# Tuning a minibinder against a PadR family regulator

The target was a PadR family transcriptional regulator from *Brochothrix thermosphacta*, or possibly one domain of it.

Target sequence: MESELKISSQMLKGILEGCILIVISRETVYGYEMNKKLQAFGFSPLSEGTIYPLLLKLQNKGLIESEQRLSPDGPKRKYFSLSDTGQVECERFIQQWRILRHSVDQLIEGGGSCDEGTNS

Starting minibinder, 76 residues: GYSRKQIENDADLLIDFAIDDAFAKKISNKEYEKLKNKLLNGDASLVKKVIAKIKDKKIRETRLEGVREILEKLNQ

Folding the sequences together gives this model.
């Protein structure tokens, strides 16, 4: 009966790249586990095929770098860390997000709450 | 064009996802390198066999698209 509100794919598209950079800035990450890492922070499960193209794009832009880690029982796996440029972009995203969040919150408050608070 | 290193990085990412989509277990480093070397030489037959084991049709299609993109880059 209840419908859960989901953030549109259009809105997520611009945010997910930055979020992936933030995850990788905090720990070296095996790319296949990125969806699980994001879900730990409250993201809904992403649609199939969403993470792979984003990681490919970030890698091709030179924002993330890889290292292979040895495994006693299996293949080396490619783990990601931020490049120097990726660190700059990650910090830029965080600042841009904070500005955007503040601006949107002001519009919401001013459009609804301020009318009642200013009629005196 | 694309550098050889960029194409190799793309191949690693594709193969990592395809193996984990298809299996719950690791493959040996020798098997991994065989998949990678064949793909980088334009022979996608082995990686396509791995992709064929993926149960989800949309994931299979996405991985096959990734193979096609790598093969296209190798031709540039």
């Amino acid at each position: 009966m209840e419908s859960e509100l989901k953030i549109s794919s259009q809105m997520l598209k611009g945010i997910l790249e930055g979020c992936i950079l933030i995850v990788i800035s905090r720990e070296t990450v095996y790319g296949y586990e990125m969806n699980k890492k994001l879900q730990a922070f409250g993201f809904s499960p992403l649609s199939e095929g969403t993470i792979y193209p984003l990681l490919l794009k970030l890698q091709n832009k030179g924002l993330i770098e890889s290292e292979q880690r040895l495994s006693p029982d299996g293949p080396k796996r490619k783990y990601f860390s931020l490049s120097d440029t990726g660190q700059v972009e990650c910090e830029r995203f965080i600042q841009q997000w904070r500005i955007l969040r503040h601006s949107v919150d002001q519009l919401i408050e001013g459009g609804g709450s301020c009318d009642e608070g200013t009629n005196s | 064009g694309y550098s050889r290193k960029q194409i190799e990085n793309d191949a690693d990412l594709l193969i990592d996802f395809a193996i984990d989509d298809a299996f719950a277990k690791k493959i040996s480093n020798k098997e991994y390198e065989k998949l990678k070397n064949k793909l980088l030489n334009g022979d996608a037959s082995l990686v396509k066999k791995v992709i064929a084991k993926i149960k989800d049709k949309k994931i299979r299609e996405t991985r096959l698209e990734g193979v096609r993109e790598i093969l296209e880059k190798l031709n540039q």

The site on the target combined a largely hydrophobic helical surface (Ile51, Tyr52, Pro53, Leu55 and Leu56) with the nearby rings of Tyr30 and Tyr32. Beside these, a loop led into a strand carrying the positively charged Arg77 and Lys78.

All structures and binding outcomes here came from computational prediction, and none was measured in an experiment. Each design made one swap in the binder and was compared with the current lead, the best design up to that point.

## 1. Arg63 to Ala

Arg63, in the binder's fourth helix, rested against the target's Tyr52. Trimming it to Ala was predicted to diminish binding sharply. No reliable binding arrangement emerged, suggesting that a lone methyl group could not replace the long side chain's contact with the ring.

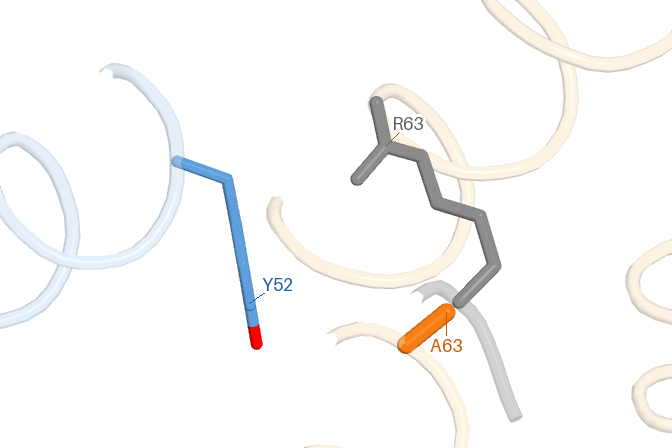
Arg63 to Ala beside target Tyr52, with the old side chain in gray, the new one in orange and the target in blue. These views use one predicted model apiece and draw its polar contacts as dashes; the description keeps to bonds found in a majority of the models.

## 2. Phe17 to Val

Phe17, in the binder's first helix, nestled among the target's Gly31, Tyr32, Ile51, Tyr52 and Leu55. With Val there, the design came out far behind in the prediction and could not be placed with confidence. Val was probably too short to fill the hollow that the ring had occupied.

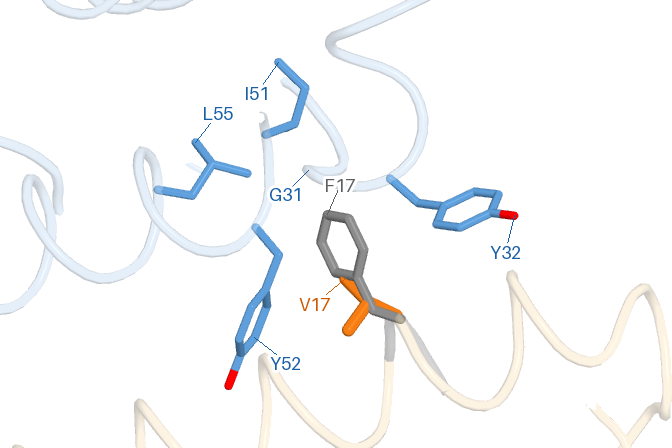
Phe17 to Val, overlaid on the earlier pose, among target Gly31, Tyr32, Ile51, Tyr52 and Leu55.

## 3. Leu14 to Tyr

Leu14, also in the first helix, touched the target's Tyr52. Swapping it for Tyr was predicted to diminish binding. The binder adopted a different pose, with the new ring against the target's Gly49, perhaps because the original arrangement had too little room for it.

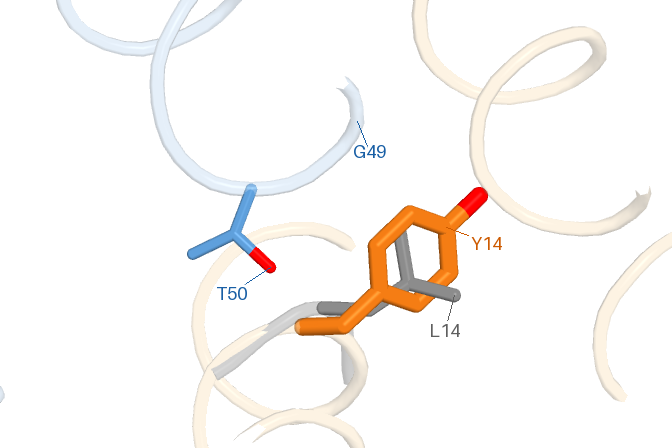
Leu14 to Tyr near target Gly49 and Thr50, with the old binder overlaid on the new pose.

## 4. Arg63 to Phe

This swap put Phe in place of the binder's Arg63, which lay against the target's Tyr52. The design came out far ahead in the prediction and became the current lead.

Phe63 touched both Tyr52 and Glu48 on the target, and a flat, rigid ring probably suited the tyrosine better than a flexible, charged chain. Elsewhere, binder Phe17 gained contact with target Glu48, and binder Thr62 with target Pro53. Binder Asp16 lost its hydrogen bond to the backbone of target Lys78, and binder Ile27 eased off target Pro75.

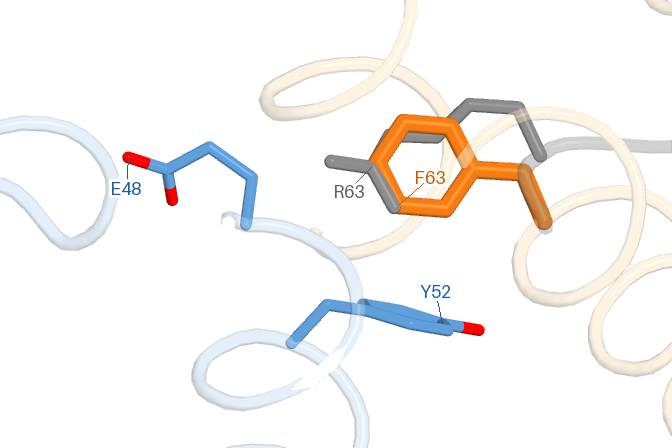
Arg63 to Phe beside target Glu48 and Tyr52.

## 5. Phe17 to Val

With Phe63 in place, Val again replaced the binder's Phe17, which now contacted the target's Gly31, Tyr32, Glu48, Ile51, Tyr52 and Leu55. Predicted binding diminished greatly, and no dependable pose was found. The added ring on the fourth helix apparently could not make up for removing this one from the first.

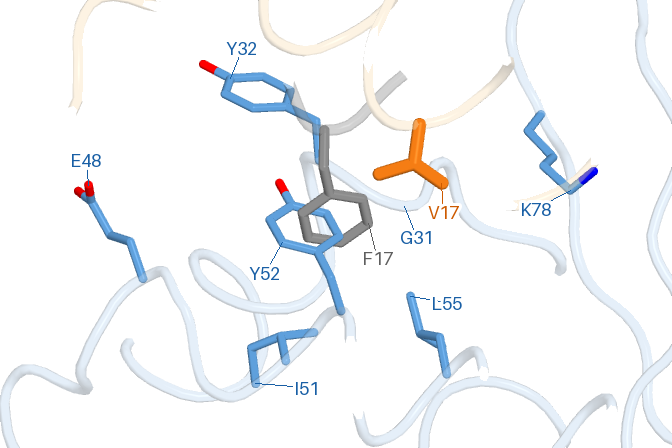
Phe17 to Val among target residues including Tyr32, Glu48, Ile51, Tyr52 and Leu55.

## 6. Phe63 to Ile

The binder's Phe63, lying against the target's Glu48 and Tyr52, was exchanged for Ile. This design came out behind in the prediction. Ile63 made no consistent target contact, although binder Asp16 and Ile27 recovered the contacts lost in design 4. Together with the Ala result, this suggested that being hydrophobic was not enough: the side chain also had to reach Tyr52.

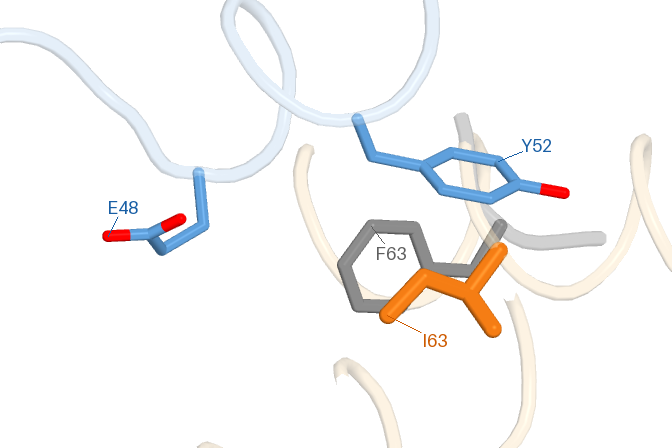
Phe63 to Ile beside target Glu48 and Tyr52.

## 7. Asp20 to Ile

Asp20, in the first helix, sat against the target's Tyr30 and Tyr32, hydrogen bonded to Tyr30 and formed a salt bridge with target Arg77. The swap to Ile was predicted to diminish binding severely.

Only the Tyr32 contact survived, so the likely cost was losing the carboxylate that had served both polar partners. Binder Asn9 also lost its hydrogen bond to target Lys78, while binder Thr62 gained contact with target Tyr52.

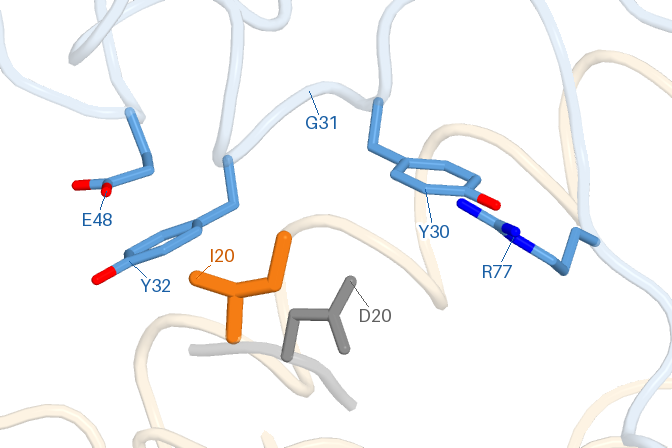
Asp20 to Ile near target residues including Tyr30, Tyr32 and Arg77.

## 8. Thr62 to Tyr

Thr62, in the fourth helix, leaned on the target's Gly49 and Pro53. Tyr in its place left the design far behind in the prediction, without a convincing pose. Glycine and proline let a neighboring helix approach closely, and that gap may have been too narrow for a large ring.

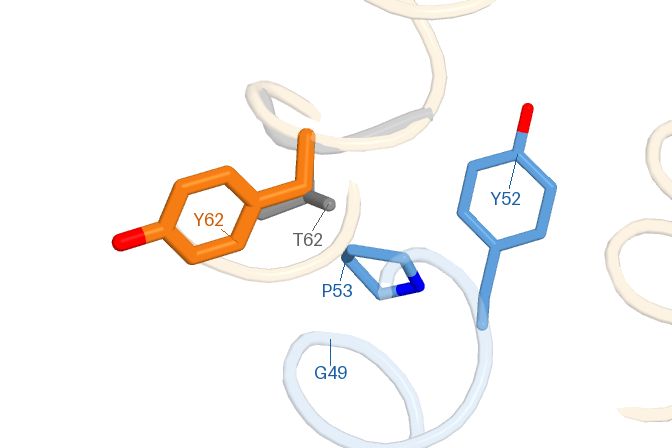
Thr62 to Tyr, overlaid on the earlier pose, near target Gly49, Tyr52 and Pro53.

## 9. Asp10 to Pro

Pro replaced the first helix's Asp10, which touched the target's Leu56 and hydrogen bonded to its Gln59. The swap was predicted to diminish binding heavily, and the binder's placement became uncertain. Proline cannot make the same side-chain hydrogen bond and tends to disrupt helices, so either effect could have contributed.

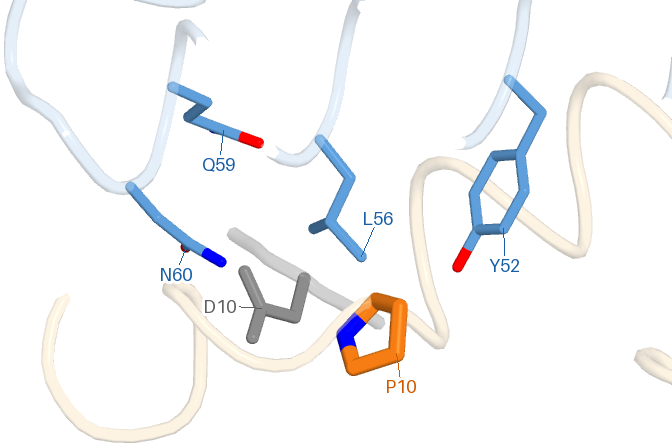
Asp10 to Pro near target Tyr52, Leu56, Gln59 and Asn60.

## 10. Ile27 to Leu

Ile27, in the loop after the binder's first helix, only grazed the target's Pro75. Changing it to Leu left predicted binding about the same, and the swap was not kept. Leu brushed Pro75 just as lightly, as might be expected of a similar side chain at the rim of an interface.

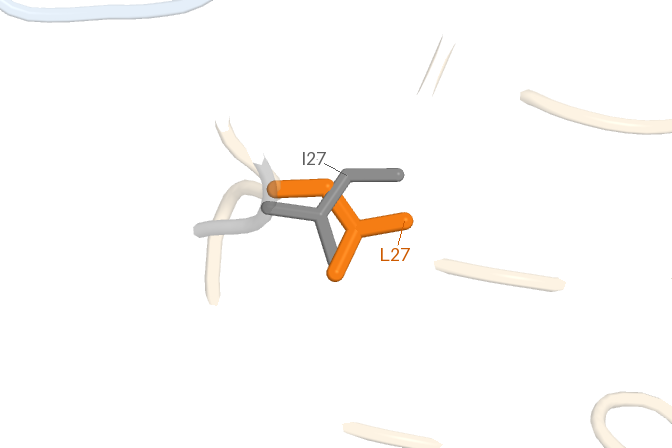
Ile27 to Leu, with no target residue close enough to be drawn.

## 11. Glu33 to Asn

Glu33, in the binder's second helix, had no lasting contact with the target. The Asn version came out roughly level in the prediction, so Glu stayed. Asn33 just reached the target's Lys76, probably too faintly to matter.

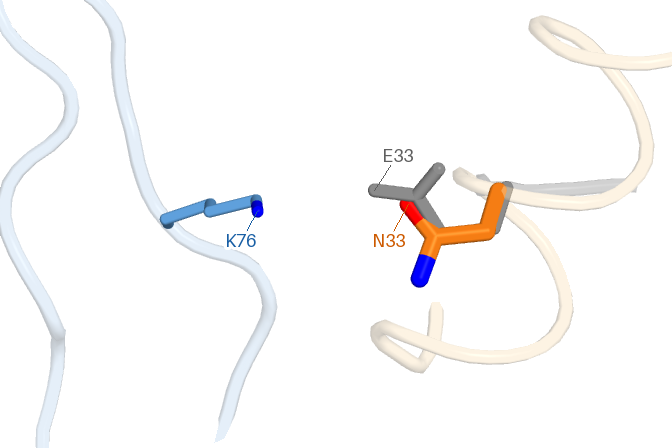
Glu33 to Asn near target Lys76.

## 12. Asp16 to Arg

Asp16, in the first helix, lay against the target's Tyr30. Reversing its charge with Arg put the design far behind in the prediction.

Arg16 hydrogen bonded to the backbone of target Lys76 and pressed against target Arg77 and Lys78. Crowding a long, positive side chain into this positive patch may have unsettled the helix. Binder Asn9 and Asp10 lost their hydrogen bonds to target Lys78 and Gln59, respectively, and binder Phe17 lost touch with target Tyr32.

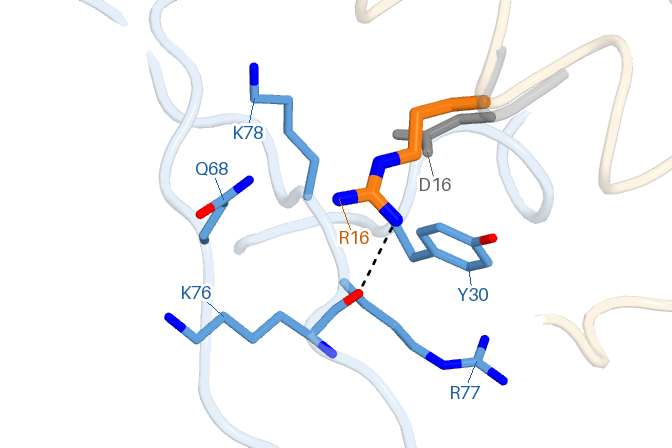
Asp16 to Arg near target Tyr30, Gln68, Lys76, Arg77 and Lys78.

## 13. Leu13 to Pro

The binder's Leu13 sat in a hydrophobic patch formed by the target's Tyr52, Leu55, Leu56 and Phe80. Pro at this position was predicted to diminish binding drastically, leaving no trustworthy pose. It likely both stripped away packing and distorted the first helix, since proline lacks the backbone NH that helical hydrogen bonding needs.

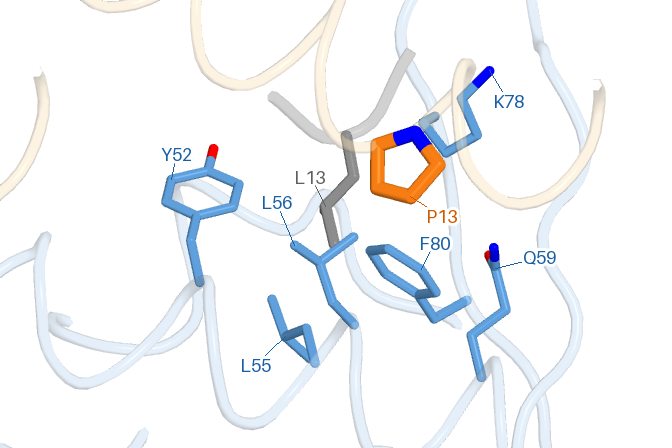
Leu13 to Pro among target residues including Tyr52, Leu55, Leu56 and Phe80.

## 14. Lys26 to His

His replaced Lys26, a binder loop residue that skimmed the target's Ser71, Asp73, Gly74, Pro75 and Arg77. In the prediction, this design fell far behind and had no clear placement on the target. Such light contacts did not explain so large a loss.

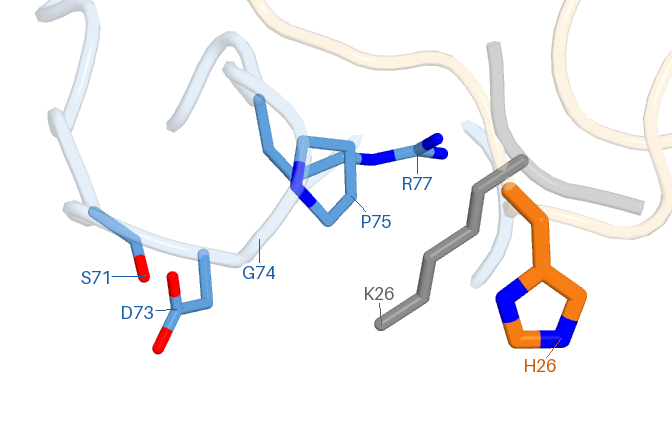
Lys26 to His near target Ser71, Asp73, Gly74, Pro75 and Arg77.

## 15. Asp10 to Lys

The binder's Asp10, which contacted target Leu56 and hydrogen bonded to target Gln59, was changed to Lys. Predicted binding diminished steeply, and the complex could not be modelled reliably. Lys is comfortable in helices, so the losses with both Lys and Pro pointed to the value of the short, acidic side chain itself.

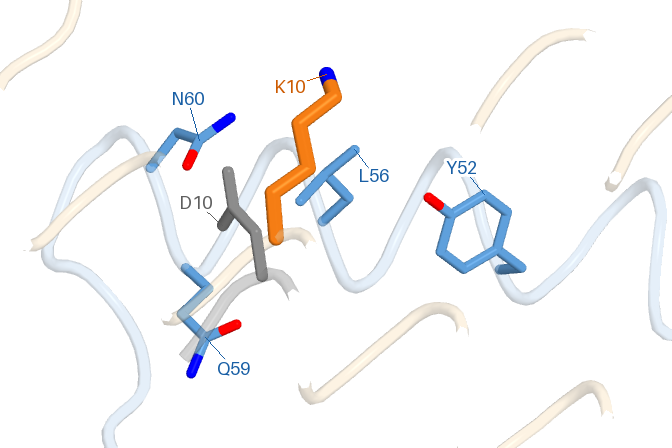
Asp10 to Lys near target Tyr52, Leu56, Gln59 and Asn60.

## 16. Asn9 to Ile

Asn9, in the first helix, hydrogen bonded to the target's Lys78 and, through its own backbone, to the target's Gln59. The Ile design came out far behind in the prediction, with its pose in doubt. A branched hydrocarbon side chain cannot accept a hydrogen bond and was probably a poor neighbor for the lysine's charged tip.

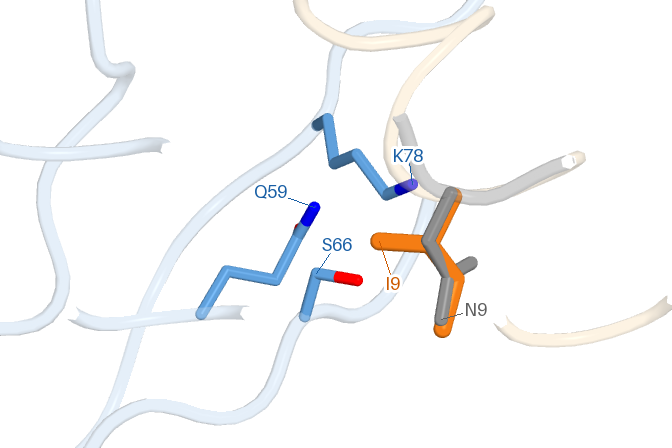
Asn9 to Ile, overlaid on the earlier pose, near target Gln59, Ser66 and Lys78.

## 17. Asp20 to Glu

Glu lengthened the binder's Asp20 by one carbon. On the target, Asp had touched Tyr30 and Tyr32, with a hydrogen bond to Tyr30 and a salt bridge to Arg77. The swap was predicted to boost binding, and this design, still carrying Phe63, became the current lead.

Glu20 kept all those interactions. Binder Asp21 gained contact with target Glu48, while binder Asn9 lost its backbone hydrogen bond to target Gln59 and binder Lys5 came near the like-charged target Lys78. These mixed changes did not clearly explain the gain, though the extra reach may have let the carboxylate meet its partners more comfortably.

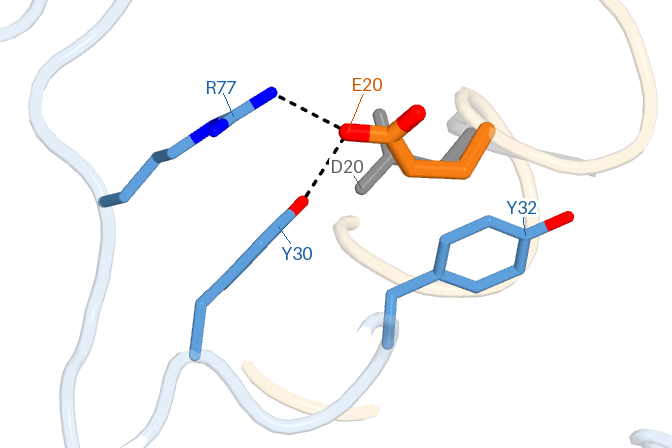
Asp20 to Glu beside target Tyr30, Tyr32 and Arg77.

## 18. Asn9 to Asp

Asp replaced the binder's Asn9, which still hydrogen bonded to the target's Lys78. Predicted binding was essentially unchanged, and the current lead kept Asn. Asp9 formed a salt bridge with Lys78 and regained the backbone hydrogen bond to target Gln59. Set beside the Ile result, this suggested that a small polar partner for the lysine sufficed, charged or not.

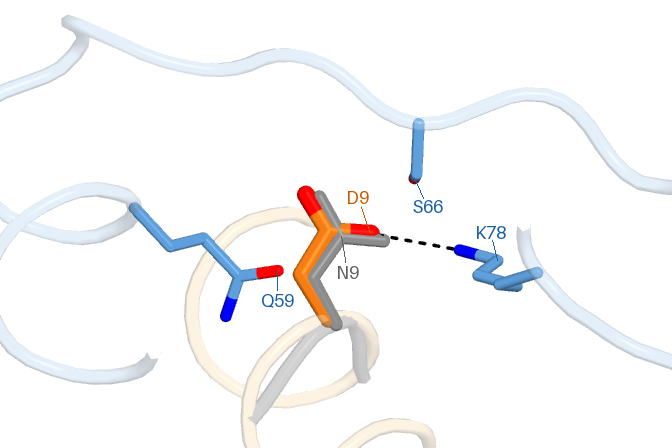
Asn9 to Asp near target Gln59, Ser66 and Lys78.

## 19. Asp16 to Asn

The binder's Asp16, resting on the target's Tyr30, was swapped for neutral Asn. The design finished about even in the prediction and was not carried forward. Asn16 kept the Tyr30 contact and hydrogen bonded to the backbone of target Lys76 and Lys78, while binder Lys5 no longer sat near Lys78. Negative charge seemed dispensable here in a side chain that stayed small and polar.

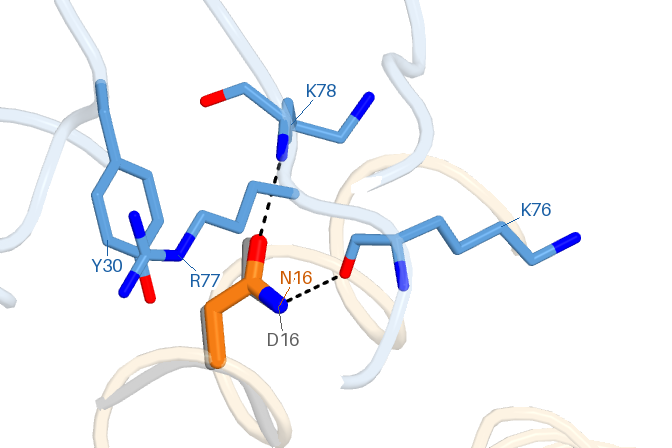
Asp16 to Asn near target Tyr30, Lys76, Arg77 and Lys78.

## What this target wants from a binder

The best design overall was design 17, which combined Arg63 to Phe with Asp20 to Glu. It came out far ahead of the start in the prediction, with a confidently modelled interface.

Final sequence: GYSRKQIENDADLLIDFAIEDAFAKKISNKEYEKLKNKLLNGDASLVKKVIAKIKDKKIRETFLEGVREILEKLNQ

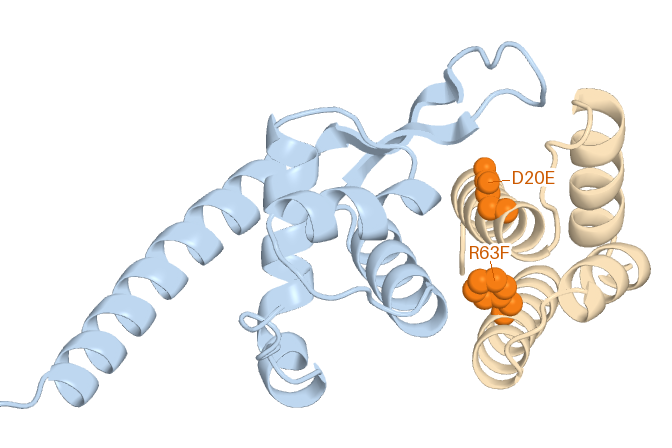
The final complex, with the target in pale blue, the binder in pale orange and the changed side chains, Phe63 and Glu20, as orange spheres.

The predictions favored a hydrophobic center built around the target's Tyr52. The binder's first helix supplied Leu13, Leu14 and the large ring of Phe17, while its fourth helix added a compact Thr62 and an aromatic Phe63.

Around that center, they favored polar and acidic side chains. Binder position 20 did best with a carboxylate, preferably Glu, facing the target's Tyr30 and Arg77. Binder positions 9 and 16 accepted either Asn or Asp near the target's positive strand, and Asp10 suited the target's Leu56 and Gln59.

The predictions argued against proline in the binder's first helix, shrinking the rings at 17 or 63, and bulky Tyr at 14 or 62. They also disfavored Ile at the polar positions 9 and 20, long positive side chains at 10 and 16, and, for unclear reasons, His at 26.